# Substitutions in a minibinder against a bacterial YHS domain-containing protein

Target, a bacterial YHS domain-containing protein (possibly just one domain of it): MKYIIKLLVISSLIFSFNSFAKAPIYTGYFSSKAVSGYDTVAYFTQSKAVKGLKKFSFEYKGEDWYFSNSQHLALFKQEPEKYAPQYGGYCAYAVAKNDTASSDPTQWTIVNGKLYLNYNADIRQQWLKDKLNFIVKADQNWPHVLN

Starting binder, 75 residues: SEELAREIIKQLLAAMEEAVRQNGGRELSSGQQAALFKQFLQQVKQLYPELGEEAIENIFDRAAEGARKLEQQRQ

Backbone model:
């Protein structure tokens, strides 16, 4: 290999107190995709986690939302609040505890027509044991937890 | 080339791990994550002007998936 490895440099500005209000939609590292690019309509119509495609995308609340087909894209455009996850896609358990954390798109639950995501399988199990109370608490903390 | 893409992904993940270390071993906030992404996207474009938009998108998609896996391992 003849390429000289060019070094990436971390700016100290990423640690500034005033630069980084928490985004209303969780996208994770190196991405502007809501829910890691998963089709959030598919949770409702197919009861499974389905990766979306860039071809079927829509910008909503400052981030990119991907869908697996044109019908799901159309459904989301018409009723984005119906199909978007609660709490911007942050872990519902964390929000109930007045914090934010990442979520795993395969750790999902629909309760009373609303989509909730969790950090991992263990956290989802804990959340499910008392989900209605966690929802009440998270509803009280959202969106203030972003400040 | 694929060799270049793998090297860039390796550097992106190493840089993320260093940022986490500088943050006391804790995951970055979503605002810090967005800033890191914007900074490295600009650097990759500057350092490797021969890469097209599709190649850059593929690199960052793969880095994002790698970052998710590393985050899960920190538990």
């Amino acid at each position: 290999m003849k390429y000289i490895i060019k070094l990436l440099v971390i700016s100290s500005l990423i640690f500034s107190f005033n630069s980084f209000a928490k985004a209303p939609i969780y996208t994770g590292y190196f991405s502007s995709k809501a829910v890691s690019g998963y089709d959030t309509v598919a949770y409702f119509t197919q009861s499974k986690a389905v990766k979306g495609l860039k071809k079927f995308s829509f910008e909503y609340k400052g981030e990119d939302w991907y869908f697996s087909n044109s019908q799901h894209l159309a459904l989301f455009k018409q009723e984005p609040e119906k199909y978007a996850p609660q709490y911007g896609g942050y872990c519902a358990y964390a929000v109930a505890k007045n914090d934010t954390a990442s979520s795993d798109p395969t750790q999902w639950t629909i309760v009373n027509g609303k989509l909730y995501l969790n950090y991992n399988a263990d956290i989802r199990q804990q959340w499910l044991k008392d989900k209605l109370n966690f929802i009440v608490k998270a509803d009280q903390n959202w969106p203030h937890v972003l400040n | 080339s694929e060799e270049l893409a793998r090297e860039i992904i390796k550097q992106l993940l190493a840089a993320m791990e260093e940022a986490v270390r500088q943050n006391g071993g804790r995951e970055l906030s979503s605002g810090q994550q967005a800033a890191l992404f914007k900074q490295f996207l600009q650097q990759v474009k500057q350092l490797y002007p021969e890469l097209g938009e599709e190649a850059i998108e593929n690199i960052f998609d793969r880095a994002a998936e790698g970052a998710r896996k590393l985050e899960q391992q920190r538990q």

The site consisted mostly of target loops. Binder helices 1 and 2 lay against the target's hydrophobic N-terminal stretch, I5 to F15, and hydrogen bonded to its backbone. All three binder helices gathered around target Y29 and F30, while helix 3 also formed salt bridges with target K33 and K54.

All structures and outcomes here were computed, and none was confirmed by experiment. Substitutions always refer to the binder, and each variant was built on the incumbent, the best design up to that point.

## 1. E7W+S30V

Binder E7 rested on target I5, while binder S30 hydrogen bonded to target Y90 and the backbone of target A23. The E7W+S30V variant was predicted to engage the target far less strongly than the starting design did.

No reliable pose emerged. Losing the serine hydroxyl may have hurt, but the bulky tryptophan could also have been responsible.

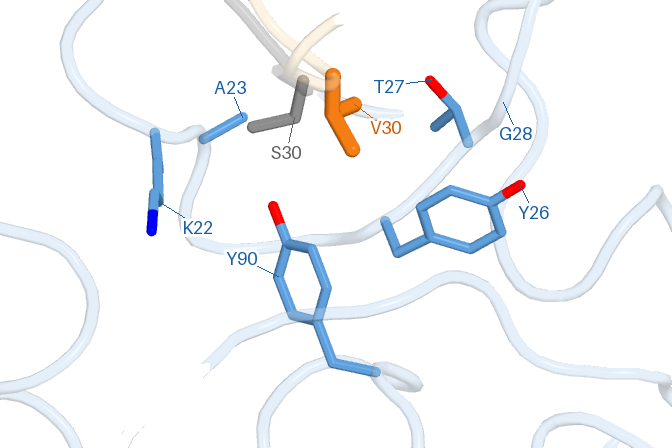
S30V laid onto the earlier pose near target A23, Y26 and Y90, with the old side chain gray, the new one orange and target residues blue. Only one of the repeated predictions is pictured each time, with dashes for its possible hydrogen bonds; only those that persist from model to model count as bonds in the text.

## 2. L28H+F60Q

Binder L28 lay against target Y29, bonding to it through its own backbone, and binder F60 pressed on target F30. With L28H+F60Q, the modelled grip loosened sharply.

H28 kept the old contacts and added a hydrogen bond to target Y29, but Q60 only grazed target F30, which binder L36 also left. Thinner hydrophobic cover around that ring was a likely cause.

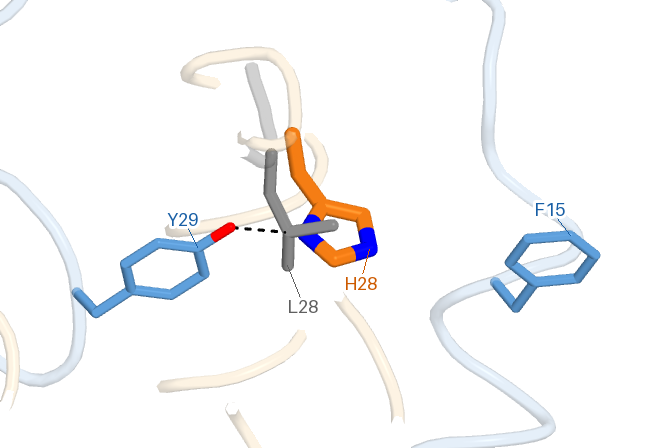
L28H beside target F15 and Y29.

## 3. E7V+Q43F

Binder E7 touched target I5, and binder Q43 sat on target L8 while hydrogen bonding to the backbone of target V9. The E7V+Q43F form was predicted to perform worse than the incumbent.

V7 made no lasting contact. F43 still met target L8, but its ring could not replace the amide's hydrogen bond. Either loss may have mattered.

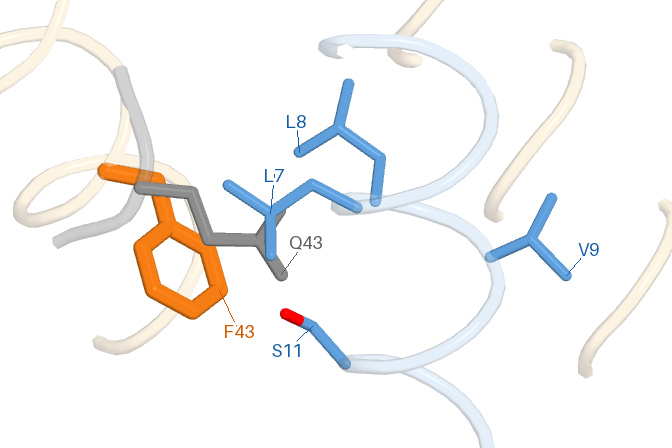
Q43F with target L7, L8, V9 and S11.

## 4. E3F+Y48R

Binder E3 had no regular partner, whereas binder Y48 leaned on target K6. The E3F+Y48R variant engaged the target much less strongly in the prediction than the incumbent did.

Its placement was too uncertain to read contacts from. Repulsion between the new arginine and target K6 was one possibility, though E3F could not be excluded.

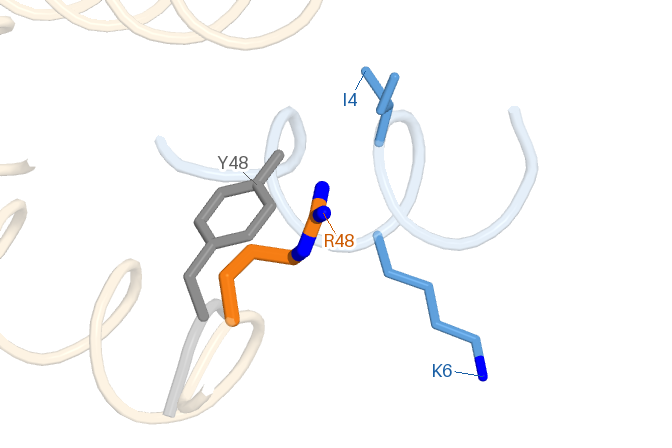
Y48R near target I4 and K6.

## 5. S29A+A67G

Binder S29 made no consistent contact, while binder A67 nestled against target Y29 and F30. The computed grip of the S29A+A67G variant loosened.

A29 picked up target A21, but G67 lost both rings, and binder L36 slipped off target F30. Glycine removed a packing methyl group and tends to destabilize helices, which probably outweighed the new contact.

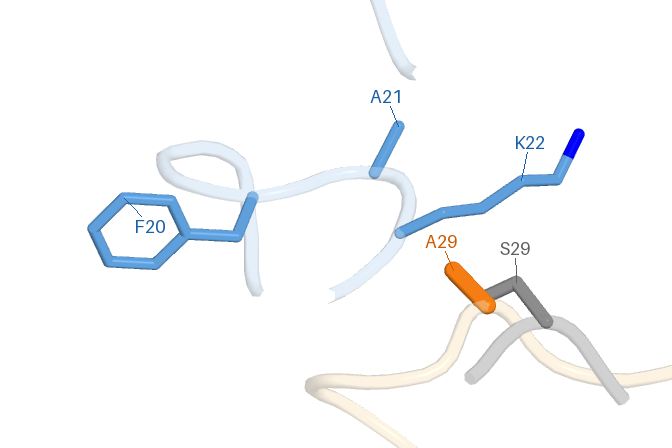
S29A beside target F20, A21 and K22.

## 6. E27M+S30V

Binder E27 hydrogen bonded to target Y29, and binder S30 to target Y90 and the backbone of target A23. The E27M+S30V form was computed to perform far worse than the incumbent.

Both new side chains touched the same partners without the hydrogen bonds. Together with variant 1, this suggested that the patch suited polar groups, although S30V was never tried alone.

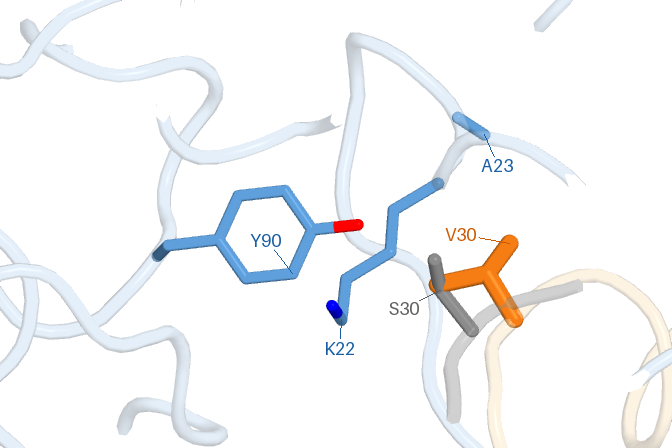
S30V among target K22, A23 and Y90.

## 7. F37H+F40Y

Binder F37 covered target F30 and S31, and binder F40 touched target L8, I10 and F30. The F37H+F40Y variant was predicted to engage the target more strongly than the incumbent did, and it was carried forward.

H37 kept the same partners with a smaller, more polar ring. Y40 left target F30, lay along target L8 to I10, and hydrogen bonded to the backbone of target V9 and I10. Polar rings plausibly suited these loops with their exposed backbone groups, but neither substitution could take sole credit.

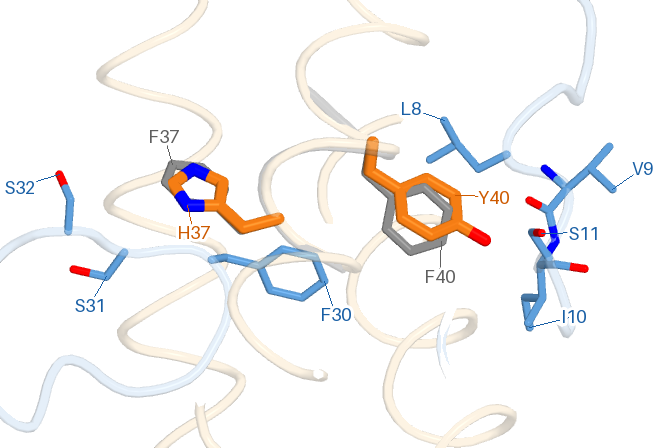
F40Y and F37H with target L8 to S11 and F30 to S32.

## 8. E7Y+Q33Y+Y40V+Q75M

Binder E7 now lacked a stable contact, Q33 lay on target G28 and Y29, Y40 held target L8 to I10, and Q75 touched target Y119. With all four replaced, the predicted grip loosened greatly.

Y33 and M75 kept their partners, and Y7 reached target I5 and K6. V40, however, touched only target F30. Valine was probably too short to hold the N-terminal stretch, though the other substitutions may have contributed.

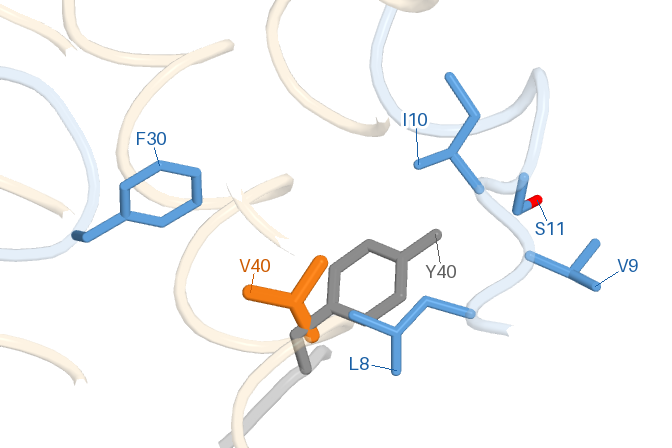
Y40V with target L8 to S11 and F30.

## 9. I8F+V20F+Q33R+A64F

Binder I8 had no steady partner and V20 just brushed target Y29. Binder Q33 met target G28 and Y29, and binder A64 met target F30. This form was predicted to perform far worse than the incumbent.

The binder adopted a different pose, with R33 and F64 both on target Y29 and F30. Binder F20 met the target's own F20, while binder F8 stayed unengaged. The added bulk may have overfilled the space around the target's aromatic pair.

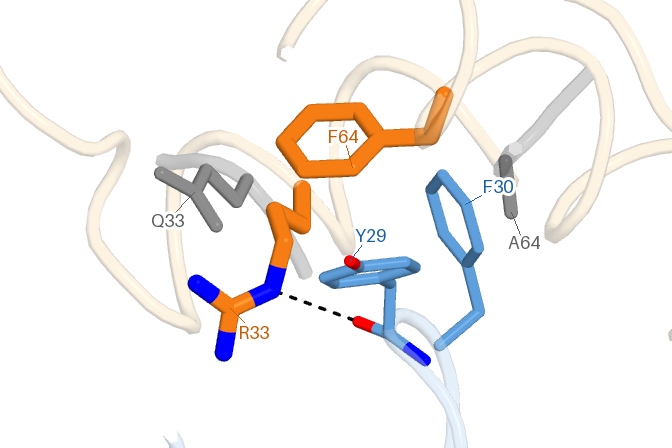
Q33R and A64F at target Y29 and F30, with the old binder laid onto the new pose.

## 10. Q22A+Y40M+E71Q+R74Q

Binder Q22 touched target F15, Y40 held target L8 to I10, E71 hydrogen bonded to target S102, and R74 skimmed target Y29. The variant was predicted to engage the target about as strongly as the incumbent did, and it was not kept.

A22 still touched target F15, while Q71 and Q74 formed hydrogen bonds with target Y119 and N120, respectively. M40 fitted against target L8, I10 and F30 without the tyrosine's hydrogen bonds. A long hydrophobic side chain apparently sufficed there, unless the other changes compensated.

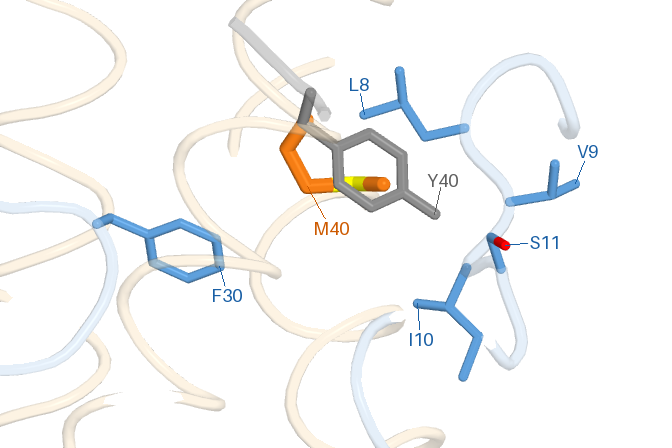
Y40M with target L8 to S11 and F30.

## 11. E18I+Q43F+D61N+A63Q

Binder E18 touched target I10, and binder Q43 bonded to the backbone of target L8 and V9. In helix 3, binder D61 paired with target K33 and binder A63 abutted target F30. The variant's modelled grip loosened drastically.

No dependable pose was found. Q43F had now appeared in two setbacks, but neutralizing the aspartate or enlarging the alanine could also have been costly.

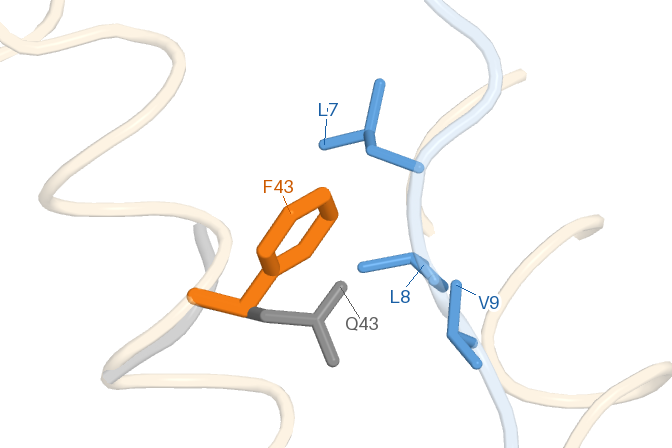
Q43F laid onto the earlier pose beside target L7, L8 and V9.

## 12. Y40F+Q75W

Binder Y40 hydrogen bonded to the backbone of target V9 and I10, and binder Q75 rested on target Y119. In the prediction, the Y40F+Q75W form performed on a par with the incumbent, which stayed in place.

F40 touched only target I10, while W75 spread across target Y119 and I123. Either the hydroxyl mattered little or the tryptophan offset its loss. This left open whether binder H37 had supplied much of the gain in variant 7.

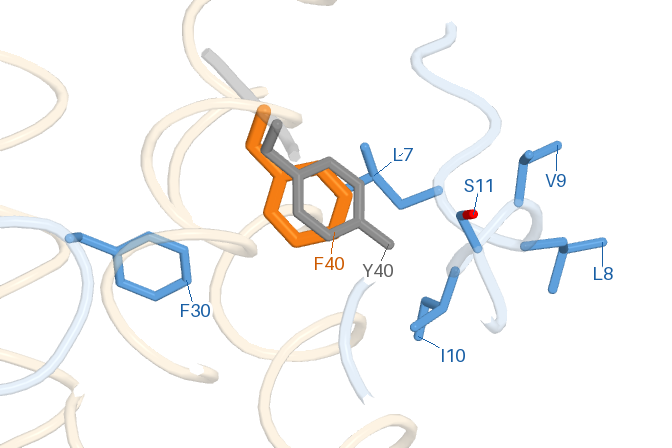
Y40F with target L7 to S11 and F30.

## 13. I9V+V20I+A34K+L47N

Binder I9 and A34 had no settled contacts, while V20 and L47 only grazed target Y29 and L7, respectively. The variant was predicted to engage the target more strongly than the incumbent did, so all four substitutions were kept.

K34 formed a salt bridge with target E63. N47 lay against target K6 and bonded to it through its own backbone, while binder V9 and I20 gained no contacts. The new charge pair was an attractive explanation, though it was not tested separately.

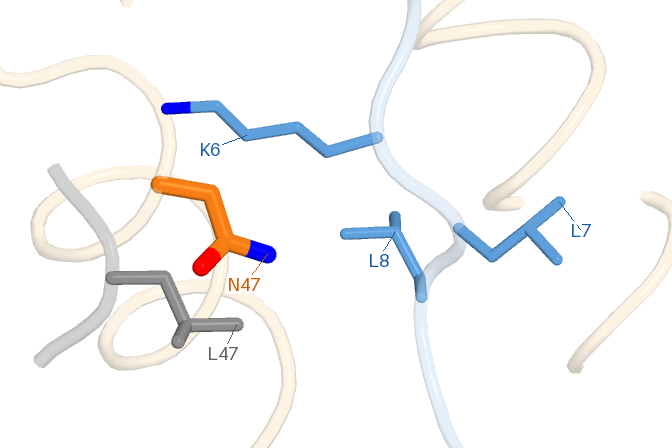
L47N beside target K6, L7 and L8.

## 14. L12V+N47M

Binder L12 bridged target L8 and F30, and binder N47 held target K6. The computed grip of the L12V+N47M variant loosened.

The shorter V12 reached only target F30, and neighboring binder Q11 also lost target L8. M47 touched target K6 and L7 but lacked the backbone hydrogen bond. Both substitutions may have weakened the hold on the N-terminal stretch.

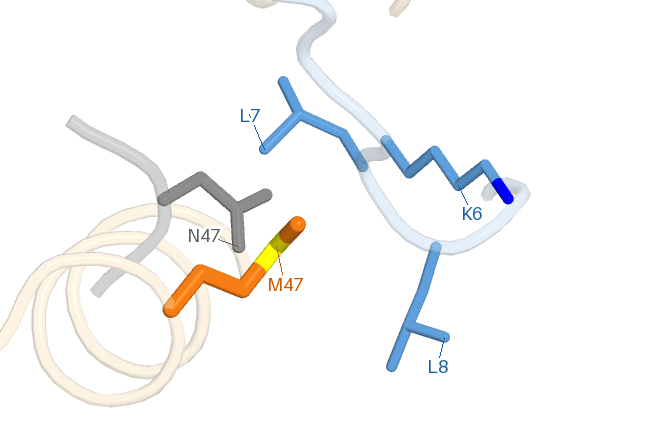
N47M beside target K6, L7 and L8.

## 15. R6E+E54D

Neither binder R6, in helix 1, nor binder E54, in helix 3, touched the target consistently. The R6E+E54D form was predicted to perform better than the incumbent and replaced it.

The new residues made no steady contact either. Elsewhere, binder S30 met target Y26 and regained its hydrogen bond to target Y90, while other contacts disappeared. The contacts did not clearly explain the gain, and an indirect effect of charge remained a guess.

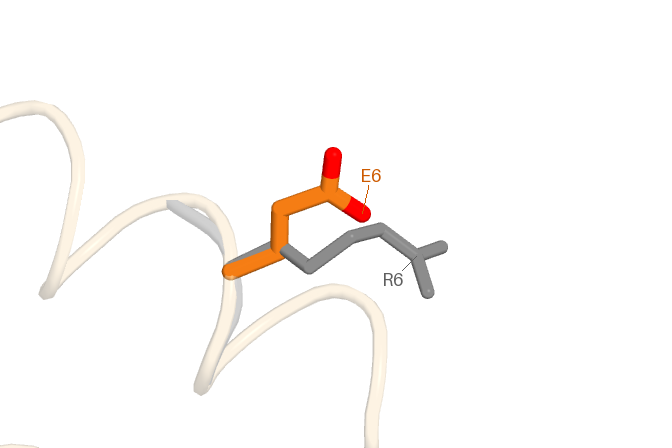
R6E with the old binder laid onto the new pose and no target residue close enough to draw.

## 16. M16F+E27K+Q43E+D61E

Binder M16 covered target Y29 and F30, and binder E27 hydrogen bonded to target Y29. Binder Q43 held target L8 and V9, and binder D61 paired with target K33. The variant was predicted to engage the target far less strongly than the incumbent did.

F16 and E61 kept their partners. K27 abandoned target Y29 for the backbone of target T100, and E43 held target V9 but lost target L8. Binder S30 and Q33 also left target Y26. The charge reversal or the bulkier F16 may have disturbed the fit around target Y29.

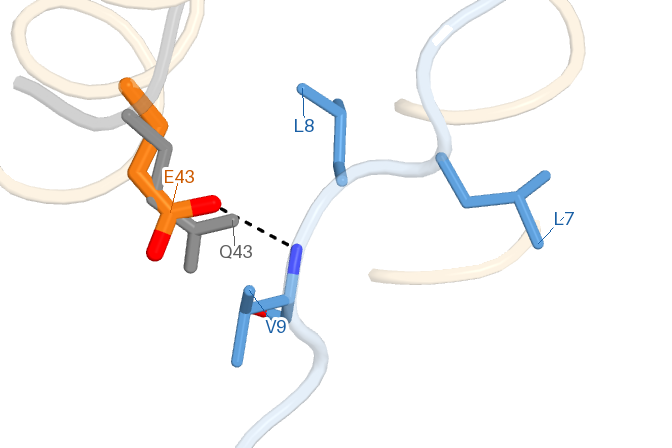
Q43E with target L7, L8 and V9.

## 17. E3R+N23E+Q32Y+Q72E

Binder E3 touched target M1 and Y3, binder N23 met target F15, binder Q32 met target I14, and binder Q72 brushed target D104. With these four substituted, the predicted grip loosened.

Y32 found target F15 and the backbone of target I10, and E72 bonded to target Y119 and N120. However, R3 lost its partners, E23 merely skimmed target S12, and binder E27 lost its bond to target Y29. Those losses seemingly outweighed the additions.

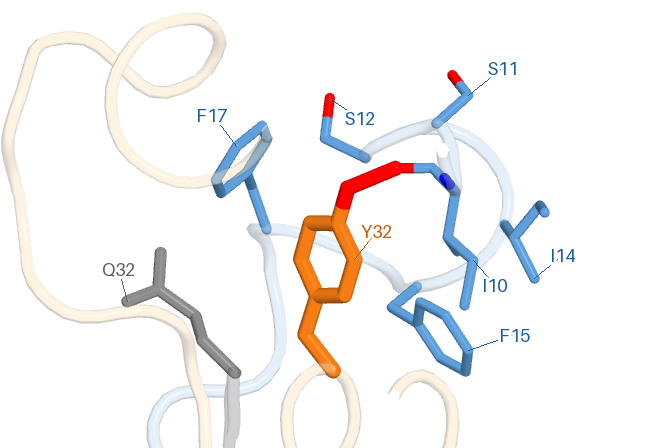
Q32Y near target I10, I14 and F15.

## The best design and what this target wants

The best design was variant 15, which carried R6E+I9V+V20I+A34K+F37H+F40Y+L47N+E54D. It was predicted to perform far better than the start, with a confidently modelled interface.

Final sequence: SEELAEEIVKQLLAAMEEAIRQNGGRELSSGQQKALHKQYLQQVKQNYPELGEDAIENIFDRAAEGARKLEQQRQ

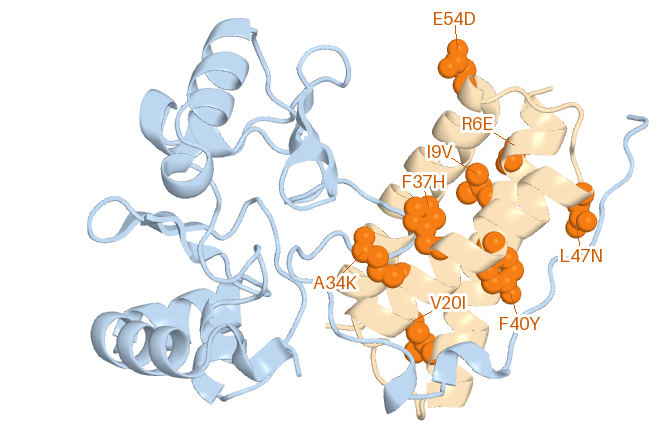
The final complex, with the target pale blue, the binder pale orange and side chains that differ from the start as orange spheres.

The predictions favored a snug pocket around target Y29 and F30, lined by hydrophobic binder L12, M16, L28, L36 and F60, with alanines at 63, 64 and 67. Along the target's N-terminal stretch, they favored side chains that could both pack and bond to backbone, such as binder Q11, Q39, Q43 and Y48. Position 40 seemed to need reach, since tyrosine, phenylalanine and methionine all appeared in comparable designs.

Around that core, the favored designs kept binder E27 and S30 for hydrogen bonds and took on H37 and N47. They also matched charges, with binder K34 opposite target E63, binder D61 opposite target K33, and binder E57 opposite target K54.

The predictions argued against valine at binder positions 30 or 40, phenylalanine at 43, glutamine at 60, glycine at 67, extra bulk at 63 or 64, and positive charge beside target K6. Every variant combined substitutions, so each of these preferences remains an inference.